# Tuning an antibody Fv against the pyocin activator PrtN

The target was the pyocin activator protein PrtN from Pseudomonadota, possibly a single domain of it. The site lay at its N-terminal end, across helices and their adjoining loops.

Target sequence: MNTPFLLIAMYDARAVIPIEWVARDFFSHLTAEKLVRKISAGDIALPLVRIEDSARCAKGVALLDLAAYIDRRVEAARKECQQLTGQG

Starting antibody Fv: VH: QVQLVQSGAEVKKPGSSVKVSCRASGGSFSRIATSWVRQAPGQGLEWMGGIIPLLDLPHYAQKFQGRVTITADASTSTAYMELSSLRSEDTAVYYCARKPEASEDPSEPPNIEFAYWGQGTLVTVSS VL: AIRMTQSPSSVSASVGDRVTITCRASQSISSWLAWYQQKPGKAPKLLIYSASNLQSGVPSRFSGSGSGTDFTLTISSLQPEDFATYYCQQTGSDESTFGPGTKVDIK

Structure prediction before any mutation:
Amino acid sequence: MNTPFLLIAMYDARAVIPIEWVARDFFSHLTAEKLVRKISAGDIALPLVRIEDSARCAKGVALLDLAAYIDRRVEAARKECQQLTGQG
Amino acid sequence: QVQLVQSGAEVKKPGSSVKVSCRASGGSFSRIATSWVRQAPGQGLEWMGGIIPLLDLPHYAQKFQGRVTITADASTSTAYMELSSLRSEDTAVYYCARKPEASEDPSEPPNIEFAYWGQGTLVTVSS
Amino acid sequence: AIRMTQSPSSVSASVGDRVTITCRASQSISSWLAWYQQKPGKAPKLLIYSASNLQSGVPSRFSGSGSGTDFTLTISSLQPEDFATYYCQQTGSDESTFGPGTKVDIK
């Protein structure tokens, strides 16, 4: 899967994706606040970007870092599936 | 408010190429992917590919890889789809489609589905 | 590519009936699914995005549900203008795919 293309198309070629969108779209079990806490604690290996002074746009994730994170999680899942089914 | 206007119907011979245009108005062009979807008579919808004009970044469905070329001209806000080596099964209505533009408000995440469609372009391939 | 199926392929129903259309993906697509209505000679019209969200301007008798691989479009009280073909679309991969469509005929 071409993950960078998917995300670029999804988010209108934004370089940094608002954390609220990342939570809604890829971490639907978490609020944006909980996602930020898990990233800051090192539980989710995804660099957090602070965009600046506005409270509404304070935090986000670089699009290419999100793509790489997704690809790592997909690869880990593929390897686990191979191990569980003995194909691996 | 986004409007997509496509070029007119075409009749083509097998083995030739067709190039369909899609002019966008009423919104941002360069950052928003334009997709191409076709529908053969009496058949369902088939995604062919798309392009992000700002990055000149096309992406194609594997079925059409090697036969389709999707391009964009930001100066005219127009996307193009060219299909080569035409066969009778390529007879279809060809649509361009676009998702809504994302707002700057983080509480309003973007839709990624096709809210805007062109009127369709009938391409007939006959021997 | 992710294969999409729809059931039923067609249905005949009366005005006022509840109509349910299902869509199944060959692998999980989370909630990345749209529903479209298409009338003869017209471009598709978006009804539902992200599996369950009603597009602006679409009547509230339309609703969507599901996640993962199984999804449902429901028309709670069929109206004469709902005679159309309905398509699902997965948008969770770089190669998007549509279901084969469900034709709804009004008796």

None of these binders was made or tested, so every structure and binding effect is a prediction. Numbering is sequential along each chain and follows no antibody scheme.

In the starting model, heavy-chain I52, L55, L57 and H59 in CDR-H2 covered a hydrophobic patch formed by target F5 and I8. Heavy-chain R31, I32, K99 and A102 surrounded target D12, with K99 supplying a salt bridge. Heavy-chain I112 and light-chain W32 rested against target M10, while light-chain D94 met the target's N-terminus.

## 1. Heavy-chain S103V and P109W

This pair ranked far worse than the start, which remained the working design. In CDR-H3, S103 had only grazed target W21, and P109 target R24. The variant could not be placed reliably on the target. Added bulk or the loss of a proline may have reshaped the loop, but neither mutation was isolated.

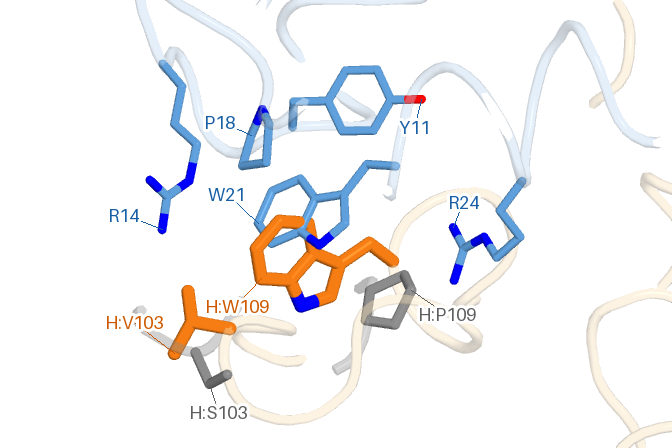
Heavy-chain P109W and S103V are overlaid on the earlier pose near target Y11, R14, W21 and R24, with old side chains gray, new ones orange and target residues blue. Dashes in these pictures mark polar contacts in a single prediction; the text follows the consensus of the predictions, so the two can differ.

## 2. Light-chain D94R

D94R was predicted to be harmless but brought no gain, and it was not kept. Aspartate had touched target M1 and N2 and hydrogen-bonded to the N2 backbone, whereas arginine lay against N2 and F5 without that bond. CDR-H3 gained contacts as CDR-H2 lost some, so the changes may have cancelled out.

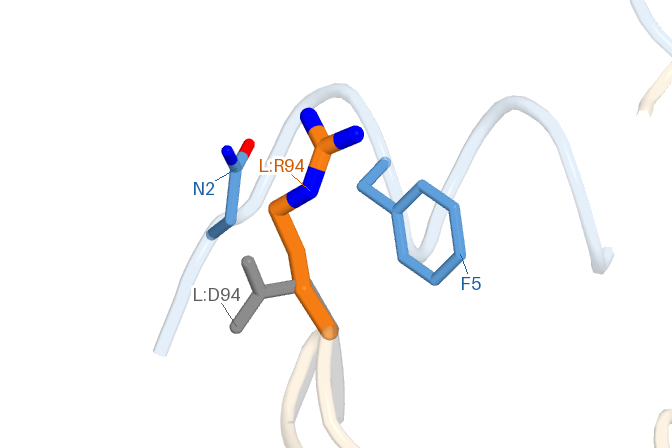
Light-chain D94R is shown beside target N2 and F5, with the old binder overlaid on the new pose.

## 3. Heavy-chain P58A and light-chain W32R

The variant scored above the start and became the working design. Light-chain R32 kept the tryptophan's contact with target M10 and added a salt bridge to target D25. Arginine can do both, having a hydrocarbon stem and a charged tip. Heavy-chain position 58 only brushed target F5 before and after, making the salt bridge the likelier explanation, though an unproven one.

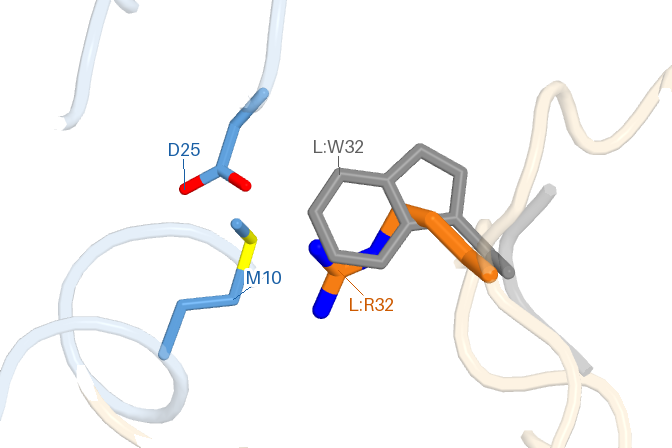
Light-chain W32R is shown with target M10 and D25.

## 4. Heavy-chain R31P, I32L, L55Y and E108D

These mutations gave a large predicted loss and were dropped. R31 had hydrogen-bonded to the backbone of target D12 and A13, I32 had touched D12, and L55 had covered target I8. E108 had no stable partner. Proline might have distorted CDR-H1, but with no dependable model of the complex, the cause stayed open.

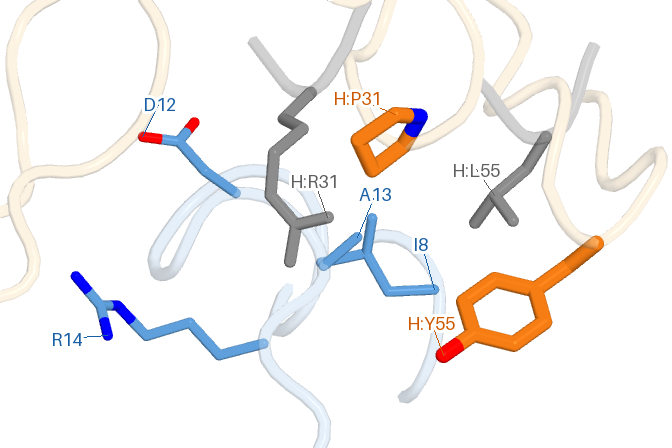
Heavy-chain R31P and L55Y appear near target I8, D12, A13 and R14.

## 5. Heavy-chain I32F, P106S and E108Y, and light-chain T91Q

This set scored far below the working design. Only heavy-chain I32 had made a substantial contact, with target D12, and the other positions had made faint ones or none. No convincing binding arrangement emerged. Crowding near D12 and a looser CDR-H3 were both plausible causes.

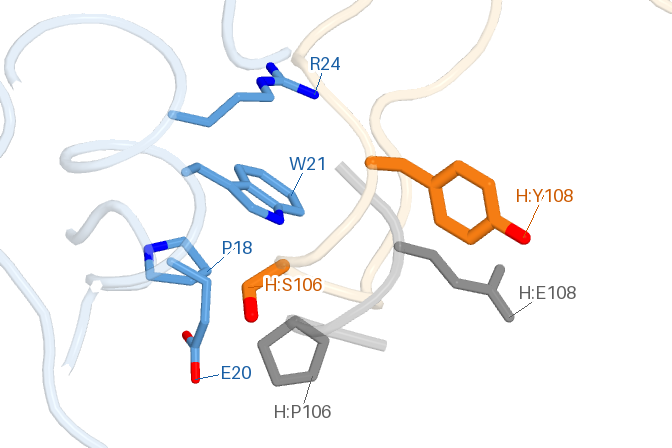
Heavy-chain P106S and E108Y are overlaid on the earlier pose near target P18, E20, W21 and R24.

## 6. Heavy-chain E101N

With E101N, the Fv was predicted to bind more weakly, so glutamate stayed. Both side chains merely skimmed target D12, and the only other change was an added contact between heavy-chain R31 and target A13. The contacts did not explain the loss.

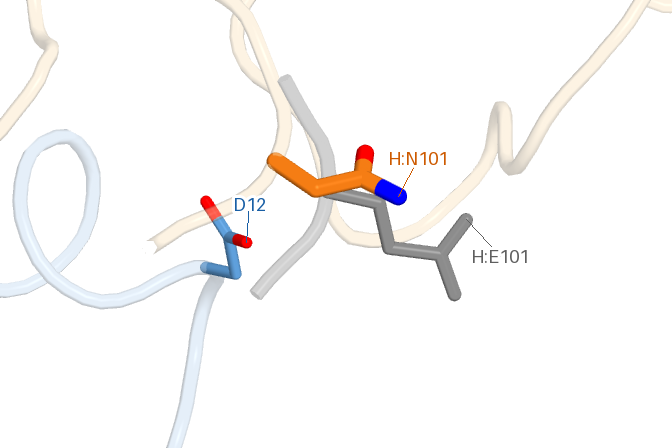
Heavy-chain E101N is shown next to target D12.

## 7. Heavy-chain H59T and S103L, and light-chain S30K and G92V

The combination ranked far worse and was discarded. Heavy-chain H59 had sat against target N2 and F5, while the other mutated residues had little or no contact. Losing the histidine ring was therefore a reasonable suspect, but the variant's placement was too uncertain to check.

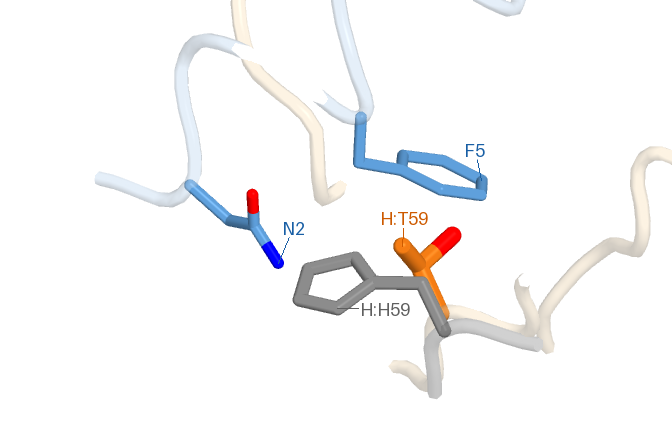
Heavy-chain H59T is overlaid on the earlier pose beside target N2 and F5.

## 8. Heavy-chain I52V

I52V ranked about level with the working design and was not adopted. Isoleucine had reached target F5, I8 and A9, whereas valine, one carbon smaller, reached only I8. New contacts elsewhere may have compensated, including heavy-chain L57 with target I8 and heavy-chain P110 with target Y11.

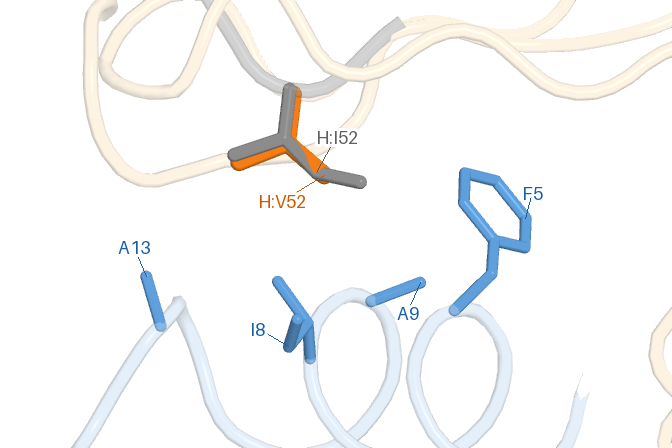
Heavy-chain I52V is shown among target F5, I8, A9 and A13.

## 9. Heavy-chain H59I

On its own, H59I was predicted to be very harmful, and histidine was retained. Replacing the residue that had met target N2 and F5 was enough to leave no credible bound structure. A flat, polar ring probably suited this neighbouring amide and aromatic ring better than a branched hydrocarbon did.

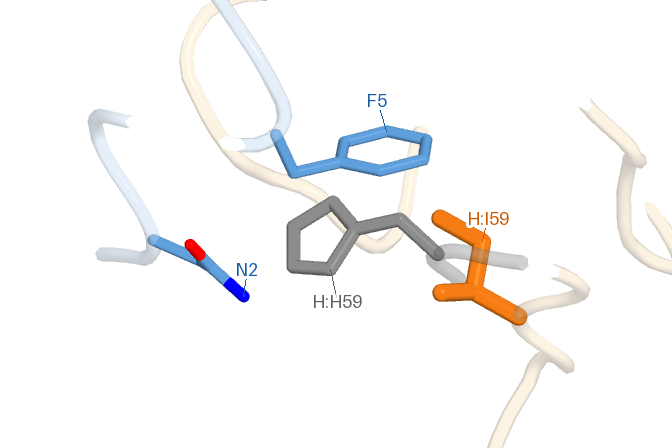
Heavy-chain H59I appears with target N2 and F5.

## 10. Heavy-chain L55Y, E101R and A102L, and light-chain D94S

This variant was predicted to bind more tightly, and all four mutations entered the working design. Heavy-chain Y55 still covered target I8, but also reached A13 and hydrogen-bonded to its backbone, which a leucine side chain cannot do. Heavy-chain L102 preserved the backbone hydrogen bond to target D12 and the contact with W21, while its larger side chain added packing against Y11 and D12.

Light-chain S94 gave up target M1 but held the bond to the N2 backbone, and light-chain S93 picked up M1. Heavy-chain R101, like the glutamate before it, hardly touched target D12. Y55 and L102 offered the clearest structural rationale, although individual contributions could not be separated. L55Y had also been part of variant 4, a reminder that a losing combination does not rule out each of its members.

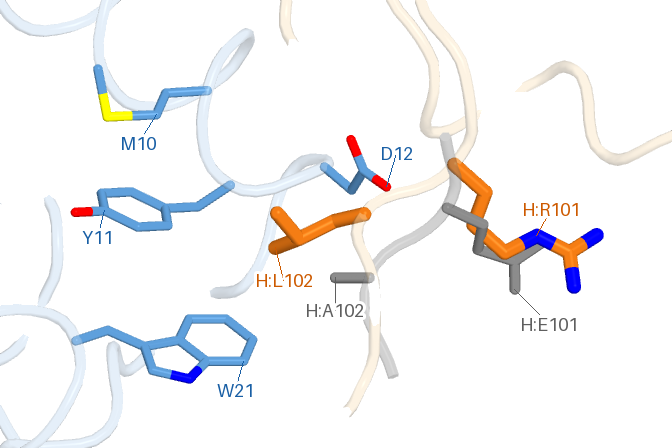
Heavy-chain A102L and E101R are shown with target M10, Y11, D12 and W21.

## 11. Heavy-chain G50Y, Y55E, L102I and S103T

A large predicted loss followed, and the working design stood. No reliable complex was obtained. The mutations replaced the tyrosine on target I8 and A13, put β-branched residues side by side near target W21, and introduced a large ring where glycine had grazed target F5. Any of these could have spoiled the fit.

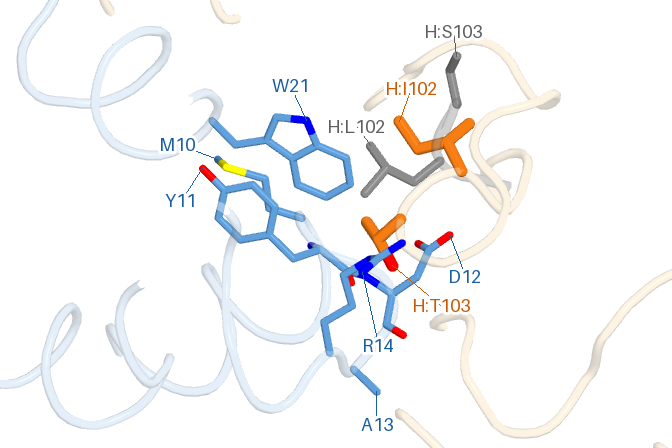
Heavy-chain L102I and S103T are overlaid on the earlier pose near target Y11, D12, R14 and W21.

## 12. Heavy-chain I112L

I112L ranked better and was carried forward. Isoleucine had contacted target M10, while leucine spanned both A9 and M10. Heavy-chain K99 gained a hydrogen bond to the target A9 backbone, and heavy-chain P110 settled against target M10 and Y11. In exchange, heavy-chain P106 lost its packing with target W21, and heavy-chain E108 its backbone bond to target R24. Since the two side chains are isomers, the benefit probably came from shape.

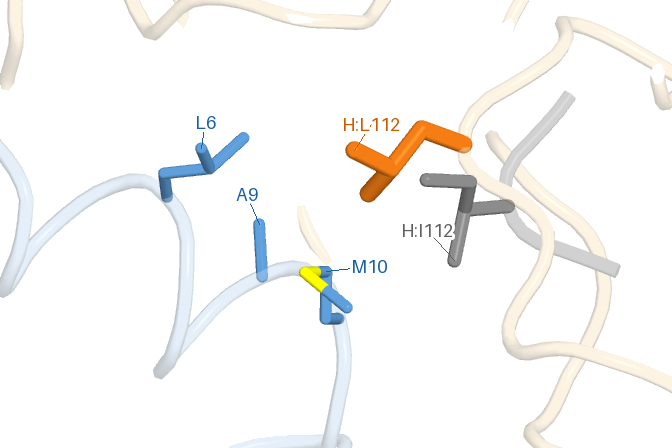
Heavy-chain I112L is shown beside target L6, A9 and M10.

## 13. Light-chain S94W

S94W scored far below the working design and was rejected. Tryptophan touched target M1 and N2 but lacked serine's hydrogen bond to the N2 backbone. Light-chain S93 also lost M1, and heavy-chain A33 lost target A9. Arginine had forfeited the same bond harmlessly in variant 2, albeit in an earlier design, so the rigid bulk of the ring may have mattered more.

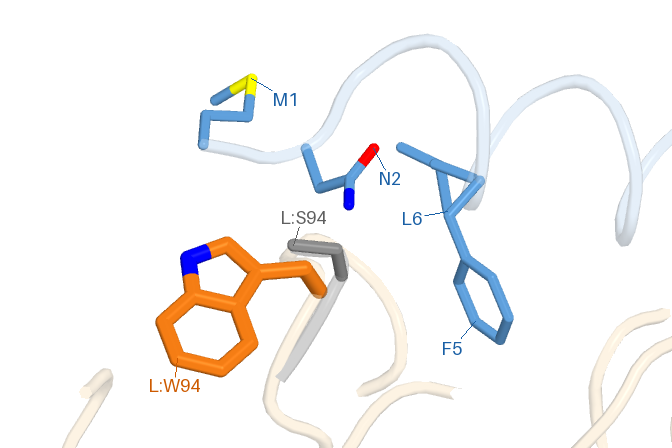
Light-chain S94W appears with target M1, N2, F5 and L6.

## 14. Heavy-chain R31G and light-chain S94F

The pair was predicted to bind much more weakly and was not kept. Glycine surrendered arginine's close packing with target D12 and A13, along with its hydrogen bond to the A13 backbone. Light-chain F94 left target N2 for F5 and A9. Heavy-chain I32 and A33 lost their contacts too, suggesting that CDR-H1 had loosened, though either mutation could have been responsible.

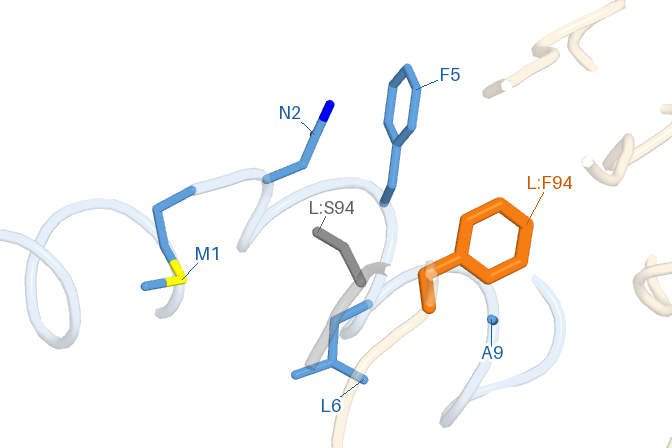
Light-chain S94F is shown among target M1, N2, F5, L6 and A9.

## 15. Heavy-chain E108S

E108S left the ranking essentially unchanged, so the working design kept glutamate. That residue had only brushed target R24, whereas serine hydrogen-bonded to it through the binder's backbone. Light-chain R32 also regained a contact with target M10 that had lapsed. Extra contacts evidently did not guarantee a predicted gain.

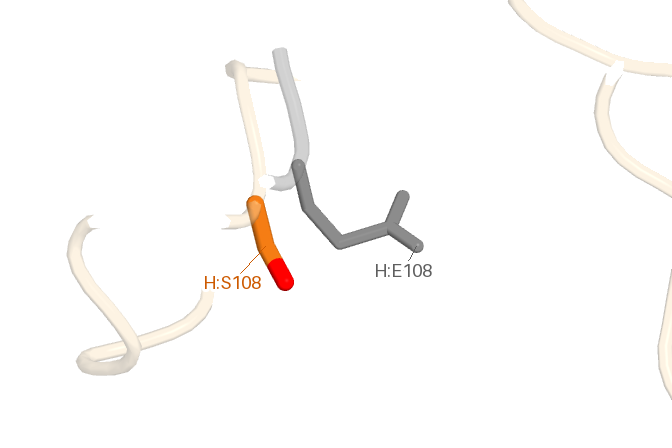
Heavy-chain E108S is shown with no target residue close enough to be drawn.

## 16. Heavy-chain H59Y and light-chain S94R

Together, these ranked far worse and were set aside. Heavy-chain Y59 stayed on target F5 but lost the packing and hydrogen bond that histidine had made with target N2. Light-chain R94 scarcely reached N2 and lacked serine's bond to its backbone. Contacts from heavy-chain I32 and A33 and light-chain S93 also disappeared. Because arginine had been tolerated in variant 2, the likelier cause was losing histidine, or releasing both holds on N2 at once.

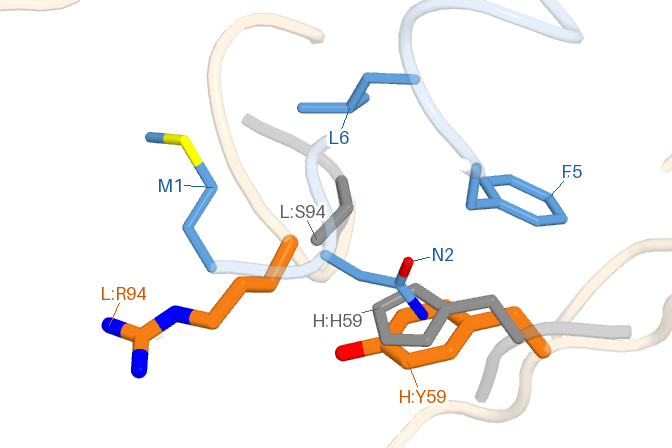
Light-chain S94R and heavy-chain H59Y appear with target M1, N2, F5 and L6.

## The resulting design

Variant 12 was the best overall and ranked far better than the start, with a moderately confident predicted interface. It carried heavy-chain L55Y, P58A, E101R, A102L and I112L, plus light-chain W32R and D94S.

Final sequence: VH: QVQLVQSGAEVKKPGSSVKVSCRASGGSFSRIATSWVRQAPGQGLEWMGGIIPLYDLAHYAQKFQGRVTITADASTSTAYMELSSLRSEDTAVYYCARKPRLSEDPSEPPNLEFAYWGQGTLVTVSS VL: AIRMTQSPSSVSASVGDRVTITCRASQSISSRLAWYQQKPGKAPKLLIYSASNLQSGVPSRFSGSGSGTDFTLTISSLQPEDFATYYCQQTGSSESTFGPGTKVDIK

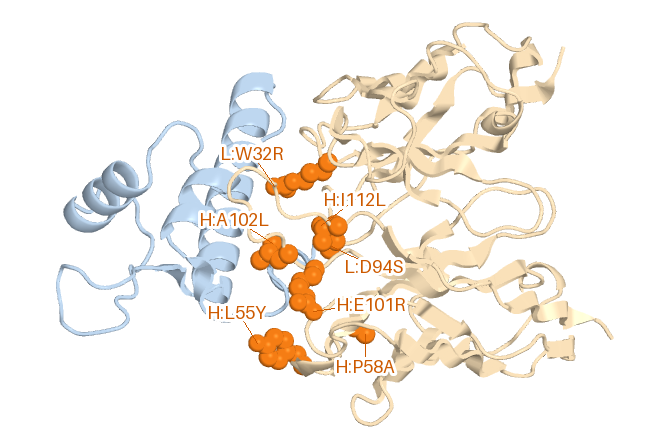
The whole final complex is shown with the target pale blue, the binder pale orange and the side chains that differ from the start as orange spheres.

## What PrtN wants from a binder

The predictions favored closely fitted hydrophobic side chains along target F5, I8, A9, M10, Y11 and W21. Heavy-chain I52 and L57 covered F5, and heavy-chain Y55 combined packing on I8 with a hydrogen bond to target A13. Leucines at heavy-chain 102 and 112 covered the rest, with I112L the only predicted gain traced to a single mutation.

Two polar target residues anchored the modelled interface. D12 was met by a positive charge from heavy-chain K99, a backbone bond from L102, and packing from R31 and I32. Target N2 was best served by histidine at heavy-chain 59 and a small hydrogen-bonding residue, such as serine, at light-chain 94. Light-chain R32 arrived in a favorable pair, but its salt bridge to target D25 was not among the final contacts.

The predictions argued against replacing heavy-chain H59, placing an aromatic ring at light-chain 94, or using asparagine at heavy-chain 101. Mutations at heavy-chain R31, I32 and S103 also deserved caution, although they were seen only in combinations that ranked far worse and were never tried alone.